# What a PIN-family toxin asks of a small helical binder

The target is a putative toxin component of a bacterial toxin-antitoxin system, from the PIN family. Proteins of this family are typically metal-dependent ribonucleases.

Target sequence: MSDSKRFVIDSNLLISRLLLPDSASARAVRCALACGTLLFSKESLTELGQVLQRPKFDRYLTLPERRHFLLLLHRIGQEVVITRRVQACRDPKDDMILEVALNGQAHAIITGDKDLLVLHPYLGVPILTAAQFLETYGSDAAL

The site considered here mixes greasy and charged surface. One part runs from Leu18 through Asp22. Beside it is a helical stretch with Arg27, Arg30, Cys31, Leu33 and Ala34, leading to Gly36 and Thr37. Another part spans Arg59 to Ile76, and Asp3 and Ala141 lie at the edges.

The binder is a 76-residue minibinder with three helices, and this was the first incumbent:

Starting binder: QRRFANYPLDVLEELLINLLVLFFSLFDDGPDPAERRRVARKIARKLTKEELREYAEFFAELAIRRFALRELRRDQ

Folding the sequences together gives this model.
């Protein structure tokens, strides 16, 4: 409850933990969970579910396993109700990430998407790569 | 499917913590085992007894299948 930090993680970065060891991405997700809470909207969670259903993941996880993992993320995360909308990106998926961060008062957005990264900081919210996030939060999570 | 039905709460919590630590070690090679355990405990403490049982079963099945696949392939 009193875990103080709030983070939005790009769905592709979050999923990299399931498919391939990208040590920076995996560490960033673990650090975010150690330092705080992941934020989702209904829309961003739906998008995450759609990404997880892509056939390229069939060799790693069955569909029920992917569904259970999504349910766990939702259970341990925080759902944000979107009341303030933005139109900063051409891709609505990217606007959705910004909306979760603003409406949830996120401390940071973690993403590898250059179209989001160039907006840093967005209305006071840092937008960081996994490596940049780890530089800021990584030693604190180790405690 | 009721593999851990008779486990008391504290045993289910520790079981899930250990399974999550194992799960994390299968997918990343980070050097911080204490962080893995701290994250696992944080997750487990948010769950009810029934959820602890459900996710312990889930992660146990996943770990078994994942190790079996590694044994079959060898040169990952």
């Amino acid at each position: 409850m009193s875990d103080s930090k709030r983070f939005v993680i790009d769905s592709n970065l979050l999923i990299s933990r399931l498919l391939l060891p990208d040590s920076a991405s995996a560490r960033a997700v673990r650090c975010a969970l150690a330092c705080g809470t992941l934020l989702f909207s209904k829309e961003s969670l739906t998008e995450l579910g759609q990404v997880l259903q892509r056939p390229k993941f069939d060799r790693y996880l069955t569909l029920p396993e992917r569904r259970h993992f999504l349910l766990l993320l939702h259970r341990i995360g925080q759902e944000v109700v979107i009341t303030r909308r933005v139109q900063a990106c051409r891709d609505p998926k990217d606007d959705m990430i910004l909306e979760v961060a603003l409406n949830g008062q996120a401390h940071a957005i973690i993403t590898g998407d250059k179209d989001l990264l160039v907006l840093h900081p967005y209305l006071g919210v840092p937008i960081l790569t996994a490596a940049q996030f780890l530089e800021t939060y990584g030693s604190d999570a180790a405690l | 499917q009721r593999r851990f039905a008779n486990y008391p709460l504290d045993v289910l919590e520790e079981l899930l913590i250990n399974l999550l630590v194992l799960f994390f070690s299968l997918f990343d090679d980070g050097p911080d085992p204490a962080e893995r355990r701290r994250v696992a405990r944080k997750i487990a403490r948010k769950l009810t007894k029934e959820e602890l049982r459900e996710y312990a079963e889930f992660f146990a099945e996943l770990a078994i299948r994942r190790f079996a696949l590694r044994e079959l392939r060898r040169d990952q």

Everything below, structures and outcomes alike, was computed; nobody measured binding in a lab. Each candidate was compared with the incumbent of the moment.

## Helix 3 and the middle of helix 2

The first candidate carried Leu62 to Tyr, on helix 3. What this replacement did to predicted binding, relative to the incumbent, was reduce it, so the incumbent stayed. Neither version had a trustworthy modelled placement on the target, so there were no contacts to explain the result. Tyrosine is bulkier than leucine and adds a polar hydroxyl, but which feature mattered is unknown.

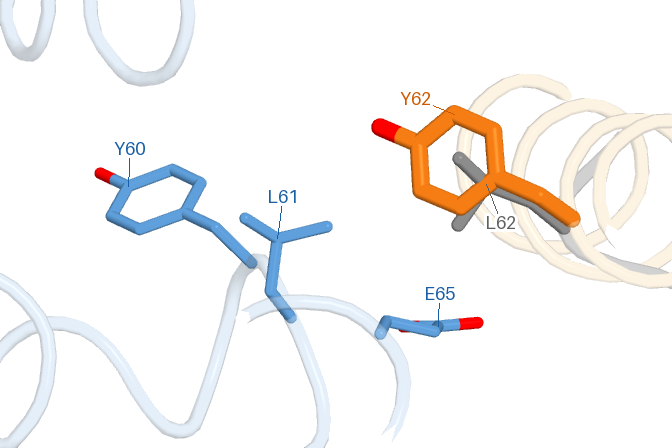
Leu62 to Tyr in the binder, old side chain gray and new one orange, with target residues Tyr60, Leu61 and Glu65 in blue. In every panel, a dashed line is a polar contact in that particular model; some don't hold up in repeat predictions, and the text doesn't count them.

Next came Lys42 to Glu, on helix 2. The binder with this replacement was expected to bind less avidly than the incumbent, which was kept. It swapped a positive charge for a negative one. The placement was again unreliable before and after, so no lost or clashing partner could be named.

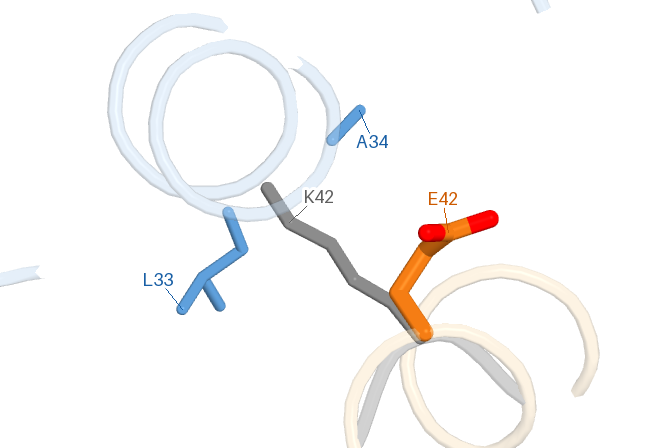
Lys42 to Glu in the binder, with the old binder laid onto the new pose and target residues Leu33 and Ala34 drawn.

Another candidate combined Arg36 to Leu and Val39 to Ile on helix 2 with Tyr55 to Phe on helix 3. So here's the deal with this trio: it was predicted to bind the target worse, and the incumbent stood. The set removed a charge, enlarged a greasy side chain and deleted a hydroxyl. With no dependable pose and three changes at once, the loss can't be pinned on any of them.

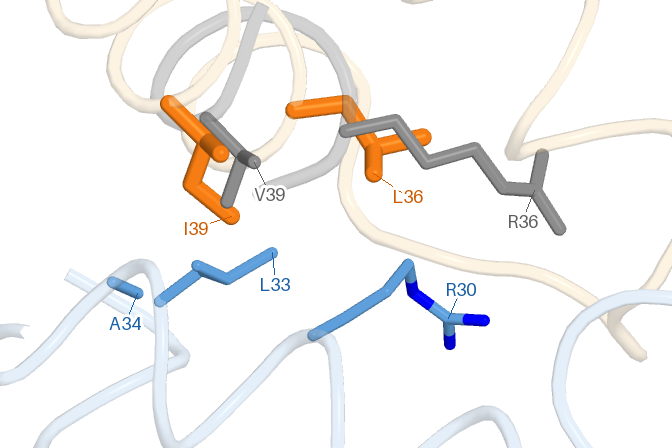
Val39 to Ile and Arg36 to Leu in the binder, with target residues Arg30, Leu33 and Ala34.

Arg38 to Gln, also on helix 2, was tried alone. It was predicted binding that was assessed, and the variant bound less strongly than the incumbent, which remained in place. Glutamine keeps some hydrogen-bonding ability but is shorter and uncharged. The contacts of both versions were unresolved, so the loss of reach or charge is only a possible reason.

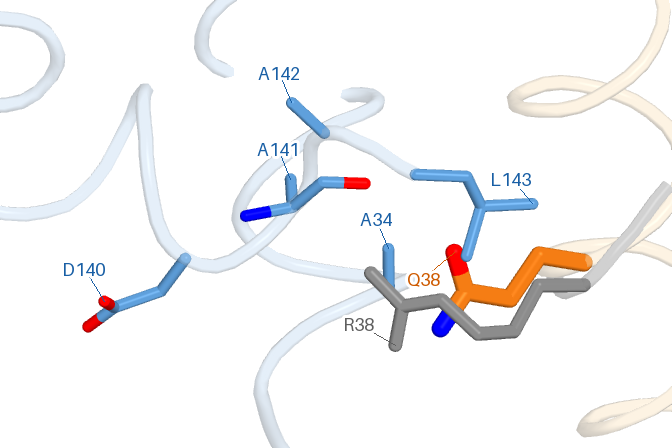
Arg38 to Gln in the binder, with target residues Ala34, Asp140, Ala141, Ala142 and Leu143.

## The phenylalanines of helix 1

Phe24 to Leu changed an aromatic residue on helix 1 to a smaller aliphatic one. When introduced into this binder, it was predicted to impair binding, and the incumbent was retained. No contact could be read with confidence for either side chain. The loss of aromatic surface is a plausible cause, no more.

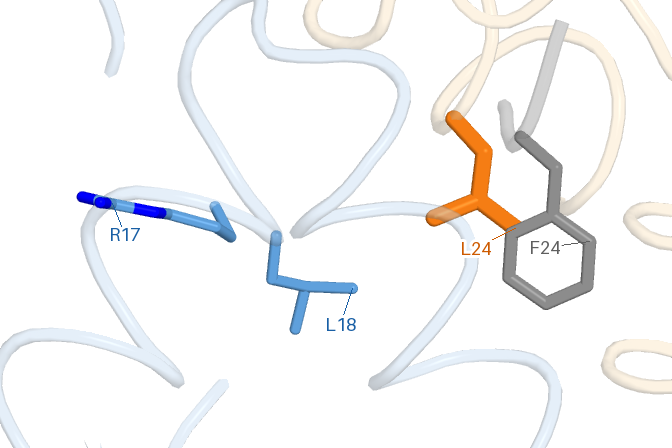
Phe24 to Leu in the binder, with target residues Arg17 and Leu18.

Phe27 to Trp went the other way in size, near the end of the same helix. What it did to modelled binding, relative to the incumbent, was reduce it, so it was not carried forward. Neither ring had a reliably placed partner on the target. Tryptophan's extra bulk may have been hard to fit there.

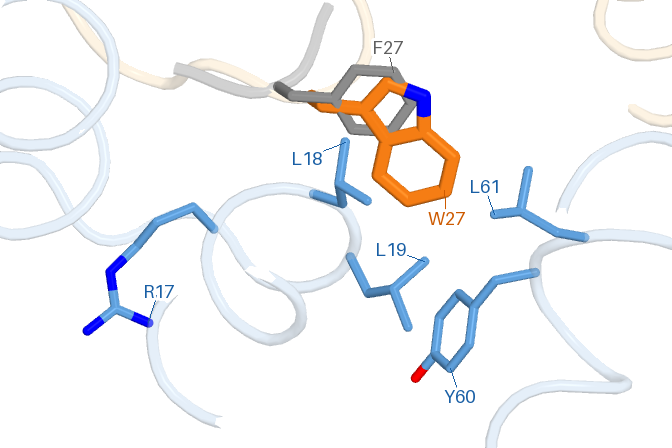
Phe27 to Trp in the binder, with target residues Arg17, Leu18, Leu19, Tyr60 and Leu61.

## Helix 2 beside the target's Arg30

Glu35 to Leu replaced an acid on helix 2 with a greasy side chain. The binder carrying it was predicted to bind more avidly than the incumbent, and it became the new one. The old glutamate had no trustworthy placement, whereas Leu35 was modelled against the target's Arg30 and Cys31. A likely reason is that a nonpolar side chain suits the sulfur of Cys31 and the carbon chain of Arg30.

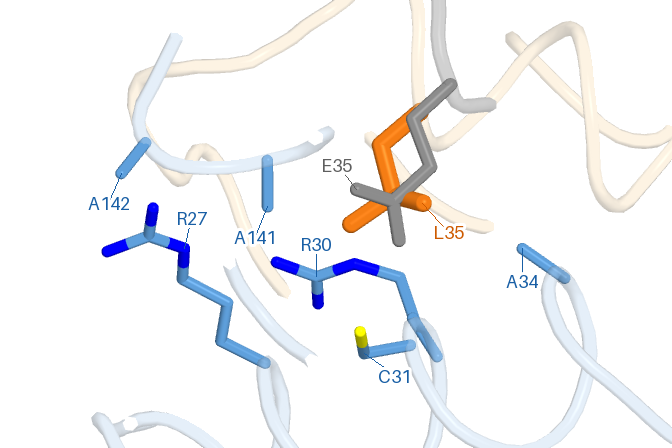
Glu35 to Leu in the binder, with target residues Arg27, Arg30, Cys31, Ala34, Ala141 and Ala142.

One turn along, Val39 to Ala trimmed a small side chain. So here's the deal with this one: it was predicted to bind about the same, and the incumbent was kept. Val39 had rested on the target's Arg30, Leu33 and Ala34; Ala39 kept only Arg30. Phe24 gained a contact with Arg30, while Lys42 lost a side-chain hydrogen bond to the backbone of Gly36. Those shifts may have roughly offset each other.

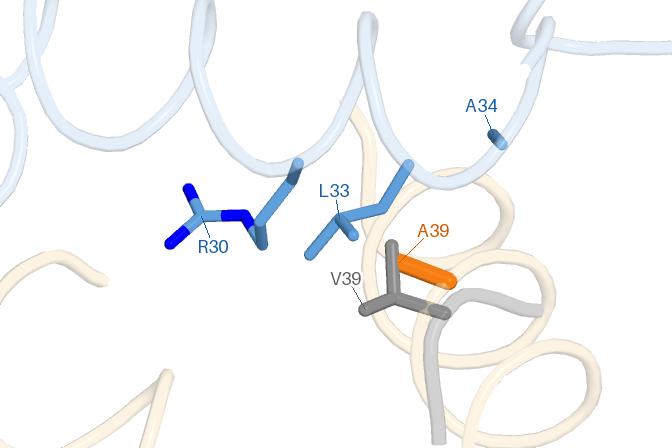
Val39 to Ala in the binder, with target residues Arg30, Leu33 and Ala34.

## The end of helix 1

Phe27 to Leu revisited the end of helix 1. It was again predicted binding that was assessed, and this variant bound far more strongly than the incumbent, whose place it took. Phe27 had packed against the target's Leu19 and Tyr60. Leu27 kept Leu19 and gave up Tyr60, while its backbone hydrogen-bonded with that of Asp22.

Elsewhere, Phe24 now packed on the target's Arg30, Phe58 met Phe69, and Tyr55 hydrogen-bonded to the backbone of His68; a bond from Glu54 to His68 disappeared. The smaller side chain probably let the helix settle closer, which would also fit the poor showing of tryptophan here.

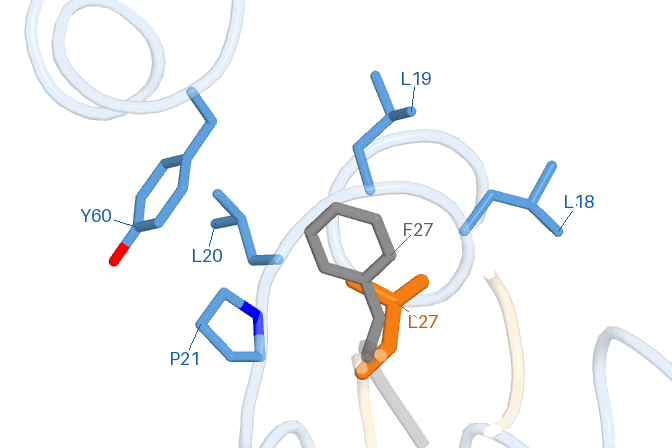
Phe27 to Leu in the binder, with target residues Leu18, Leu19, Leu20, Pro21 and Tyr60.

Phe23 to Leu made the same kind of change a turn earlier. When introduced into this binder, it was predicted to impair binding badly, and the incumbent held. Phe23 had only brushed the target's Leu18 and Leu19, and with Leu23 the whole placement became unreliable. So slight a contact doesn't explain so large a drop, though the lost aromatic bulk may have contributed.

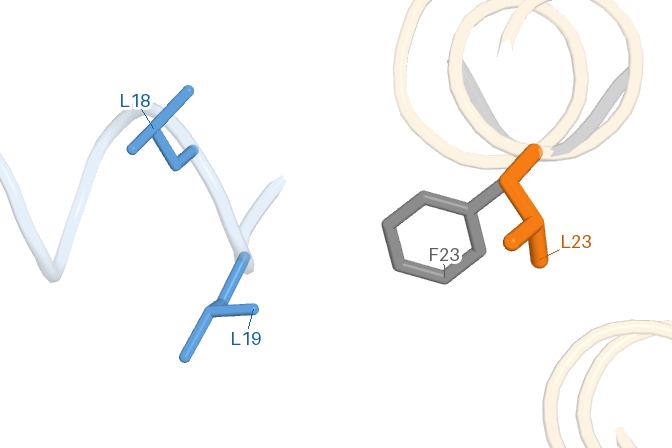
Phe23 to Leu in the binder, with target residues Leu18 and Leu19.

## Helix 1 with the basic side of helix 2

The next candidate joined Phe24 to Trp on helix 1 with Lys42 to Arg and Arg45 to Gly on helix 2. What the trio did to predicted binding was reduce it severely, leaving the incumbent unchanged. Phe24 had packed on the target's Arg30, but Trp24 only grazed Arg17 and Leu18. Lys42 had formed a salt bridge with the target's Asp3, which Arg42 lost while still hydrogen-bonding to the backbone of Leu33, Ala34 and Gly36. Arg45's faint touch on Met1 vanished with glycine. The three effects can't be separated.

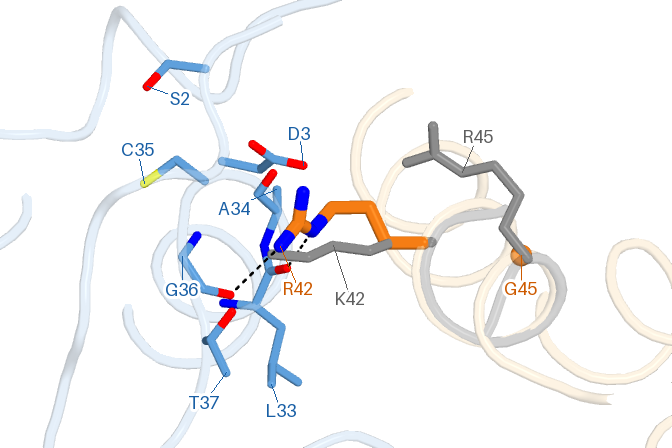
Lys42 to Arg and Arg45 to Gly in the binder, with target residues Ser2, Asp3, Leu33, Ala34, Cys35, Gly36 and Thr37.

## Helix 3 against the target's Tyr60 and Glu65

Glu61 to Gly stripped a side chain from helix 3. The binder with it was expected to bind far less avidly than the incumbent, which stayed. Glu61 had lain at the fringe of the target's Glu65, a like charge, so losing that contact hardly accounts for the damage. Phe59 also lost its contact with Phe69, while Arg66 gained a hydrogen bond to the backbone of Leu19. Glycine is known to loosen helices, which may be the better explanation.

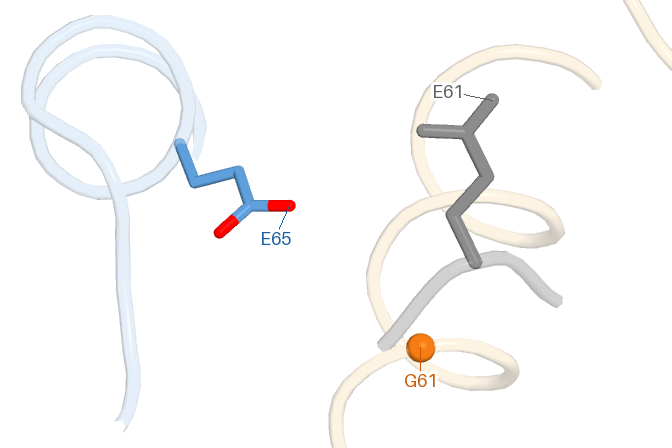
Glu61 to Gly in the binder, with target residue Glu65.

Then came Leu27 to Ile, Thr48 to Val and Arg65 to Met together. So here's the deal with this set: it was predicted to bind far worse, and the incumbent went on. Before, Leu27 had sat on the target's Leu19, Thr48 had lightly met Arg75, and Arg65 had packed on Tyr60, hydrogen-bonded to its backbone and paired with Glu65. Afterwards no placement could be trusted. Methionine cannot form that salt bridge, a probable part of the loss, but the trio hides each share.

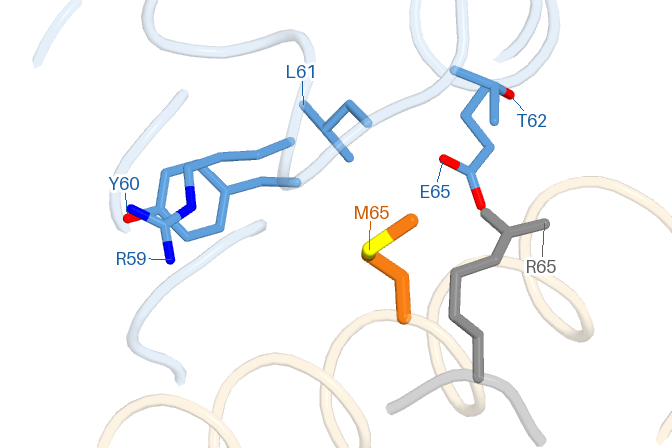
Arg65 to Met in the binder, with target residues Arg59, Tyr60, Leu61, Thr62 and Glu65.

## Loop, helix 2 and helix 3 together

A further trio put Pro31 to Gly in the loop after helix 1, Arg36 to Met on helix 2 and Glu61 to Arg on helix 3. Judged on predicted binding, the variant bound more strongly than the incumbent and replaced it. Residue 31 touched nothing on the target either way. Arg36 had faced the like charge of the target's Arg30, whereas Met36 packed on it. Arg61 formed a salt bridge with Glu65, and Leu27 additionally reached Leu20 and Pro21. Easing two like-charge pairings probably helped, though no single replacement can claim the gain.

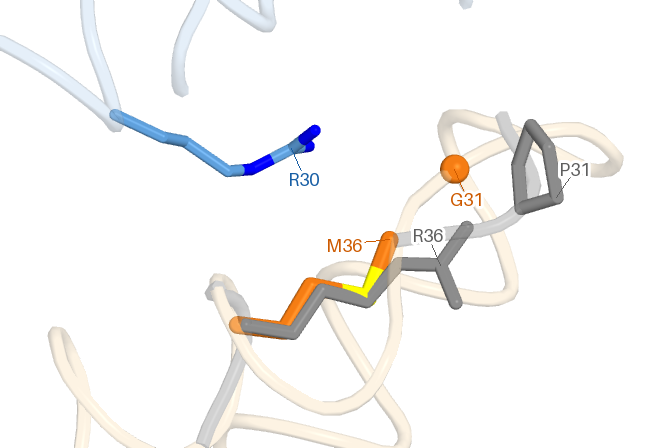
Arg36 to Met and Pro31 to Gly in the binder, with target residue Arg30.

The following candidate returned Met36 to Arg and added Lys46 to Leu on helix 2 and Arg66 to Gln on helix 3. When introduced together, these were predicted to impair binding severely, so the incumbent stood. Arg36 now only skimmed the target's Arg30. Leu46 still packed on Ile76 but lost the lysine side chain's hydrogen bond to that residue's backbone.

Gln66 exchanged packing on Pro21 and Tyr60 for a hydrogen bond to Tyr60's backbone. Contacts from Phe23, Phe24 and Leu27 also thinned. Restoring a like charge beside Arg30 may have hurt, but the bundle doesn't isolate it.

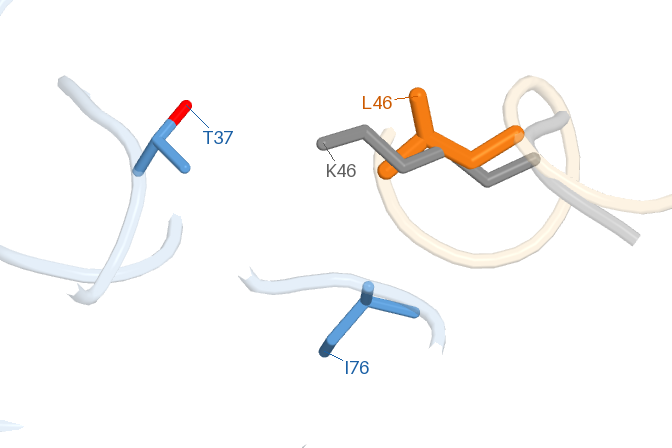
Lys46 to Leu in the binder, with target residues Thr37 and Ile76.

## Helix 1 and the lysine near the target's Asp3

Phe24 to Trp and Lys42 to Arg returned, this time with Val39 to Ala. What this combination did to modelled binding was essentially nothing, and the incumbent was kept. Trp24 held the target's Arg30 and added packing and a backbone-directed hydrogen bond at Leu18. Ala39 kept all of valine's partners. Arg42 lost the salt bridge with Asp3, while Lys46 gained a hydrogen bond to Thr37. The gains and losses plausibly balanced.

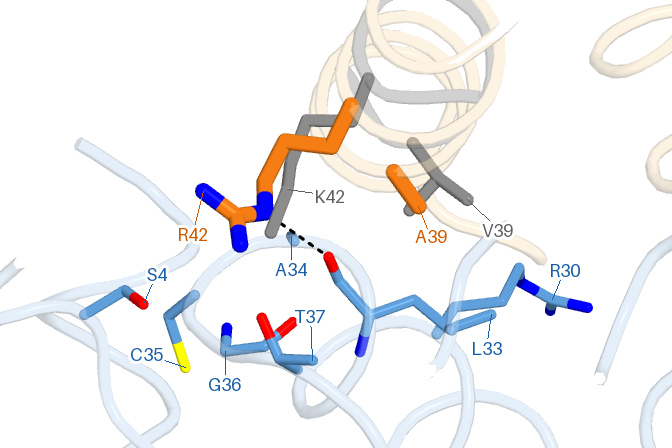
Lys42 to Arg and Val39 to Ala in the binder, with target residues Ser4, Arg30, Leu33, Ala34, Cys35, Gly36 and Thr37.

A sibling kept Phe24 to Trp and Lys42 to Arg but paired them with Gly30 to Asp in the loop. This binder was expected to bind about as avidly as the incumbent, which again remained. Trp24 made the same contacts as in the previous candidate, and Arg42 again lacked the Asp3 salt bridge. Residue 30 met no target residue in either form. Arg38 lost a hydrogen bond to the backbone of Ala34, a cost that Trp24's added contacts may have covered.

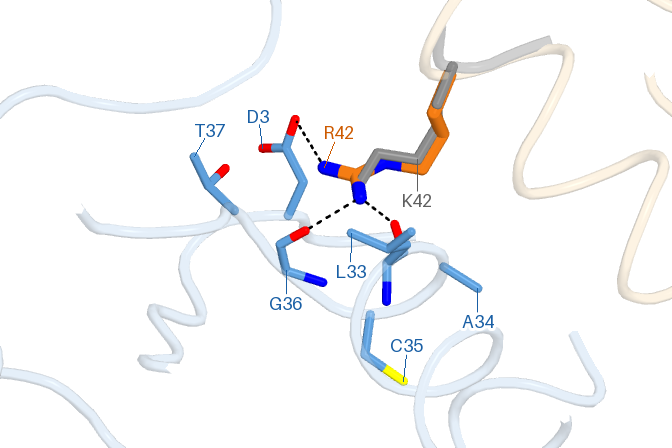
Lys42 to Arg in the binder, with target residues Asp3, Leu33, Ala34, Cys35, Gly36 and Thr37.

## Helix 1 positions away from the target

Leu20 to Ile altered a helix 1 residue that touched nothing on the target before or after. So here's the deal: it was predicted to bind far worse, and the incumbent stayed. Phe23 lost Leu19, Phe24 lost Arg30 and Leu27 lost Pro21, although Glu54 gained His68 and Leu47 gained Arg75. The change in side-chain shape may have disturbed how helix 1 was held, but the contacts don't show how.

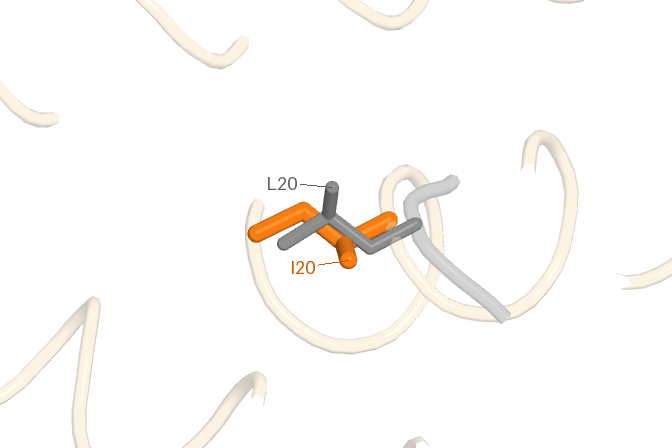
Leu20 to Ile in the binder, where no target residue is close enough to be drawn.

Ile17 to Thr put a smaller, more polar side chain on the same helix. On predicted binding, the variant was as strong as the incumbent, which was not replaced. Neither side chain met the target, which fits the flat result.

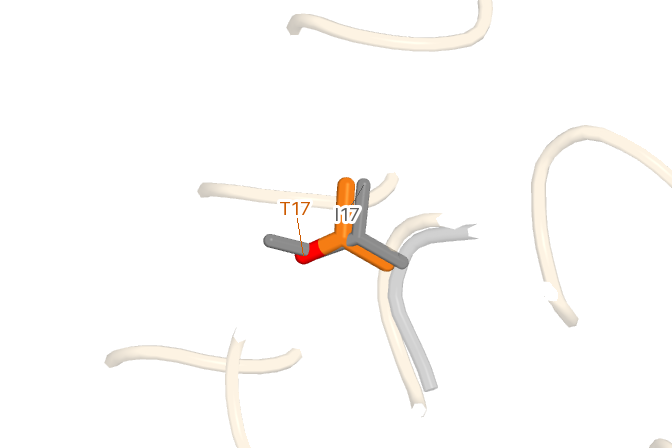
Ile17 to Thr in the binder, where no target residue is close enough to be drawn.

## The design that came out ahead

The best design overall was the incumbent carrying Glu35 to Leu, Phe27 to Leu, Pro31 to Gly, Arg36 to Met and Glu61 to Arg. It was predicted to bind far better than the starting binder, with a confidently modelled interface.

Final binder: QRRFANYPLDVLEELLINLLVLFFSLLDDGGDPALMRRVARKIARKLTKEELREYAEFFARLAIRRFALRELRRDQ

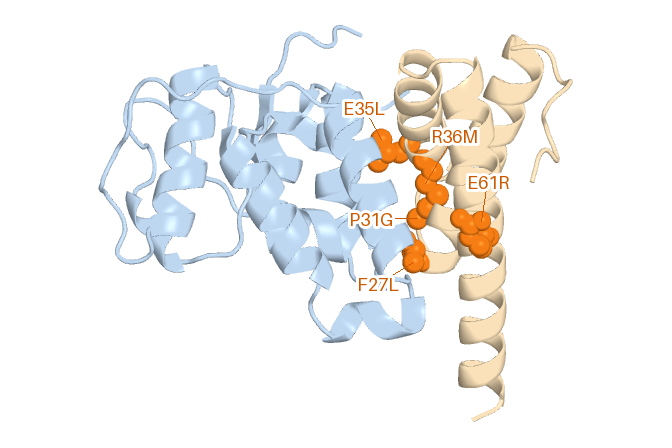
The whole final complex, with the target pale blue, the binder pale orange and the side chains that differ from the start as orange spheres.

## What this target wants from a binder

On helix 1, the predictions favored leucine at 27, against the target's Leu19, Leu20 and Pro21. Tryptophan did worse there, and isoleucine failed in company. Phenylalanine was the better choice at 23. At 24, it beat leucine, while tryptophan was tolerated in two combinations and present in one bad one. Position 20 favored leucine despite touching nothing on the target.

On helix 2, the target's Arg30 was best met by carbon-rich side chains: leucine at 35 and, less certainly, methionine at 36. Leucine at 36 had been part of a losing trio, so greasiness alone is no guarantee. Position 39 accepted valine or alanine.

Arginine at 38 was favored over glutamine, and in the final model it reached the backbone of Ala34 and Ala141. Position 42 wanted a positive charge: glutamate did worse, while arginine was neutral in two combinations and part of one poor one. Lysine alone paired with Asp3.

On helix 3, the target's Glu65 called for basic partners, with arginine at 61 and 65, though both lessons lean partly on combined changes. Leucine at 62 was favored over tyrosine.

What to avoid, on these predictions, is acid at 42, glycine at 61, and excess bulk at 27. A positive charge at 36, facing Arg30, also looks unwise, but that evidence comes only from combinations.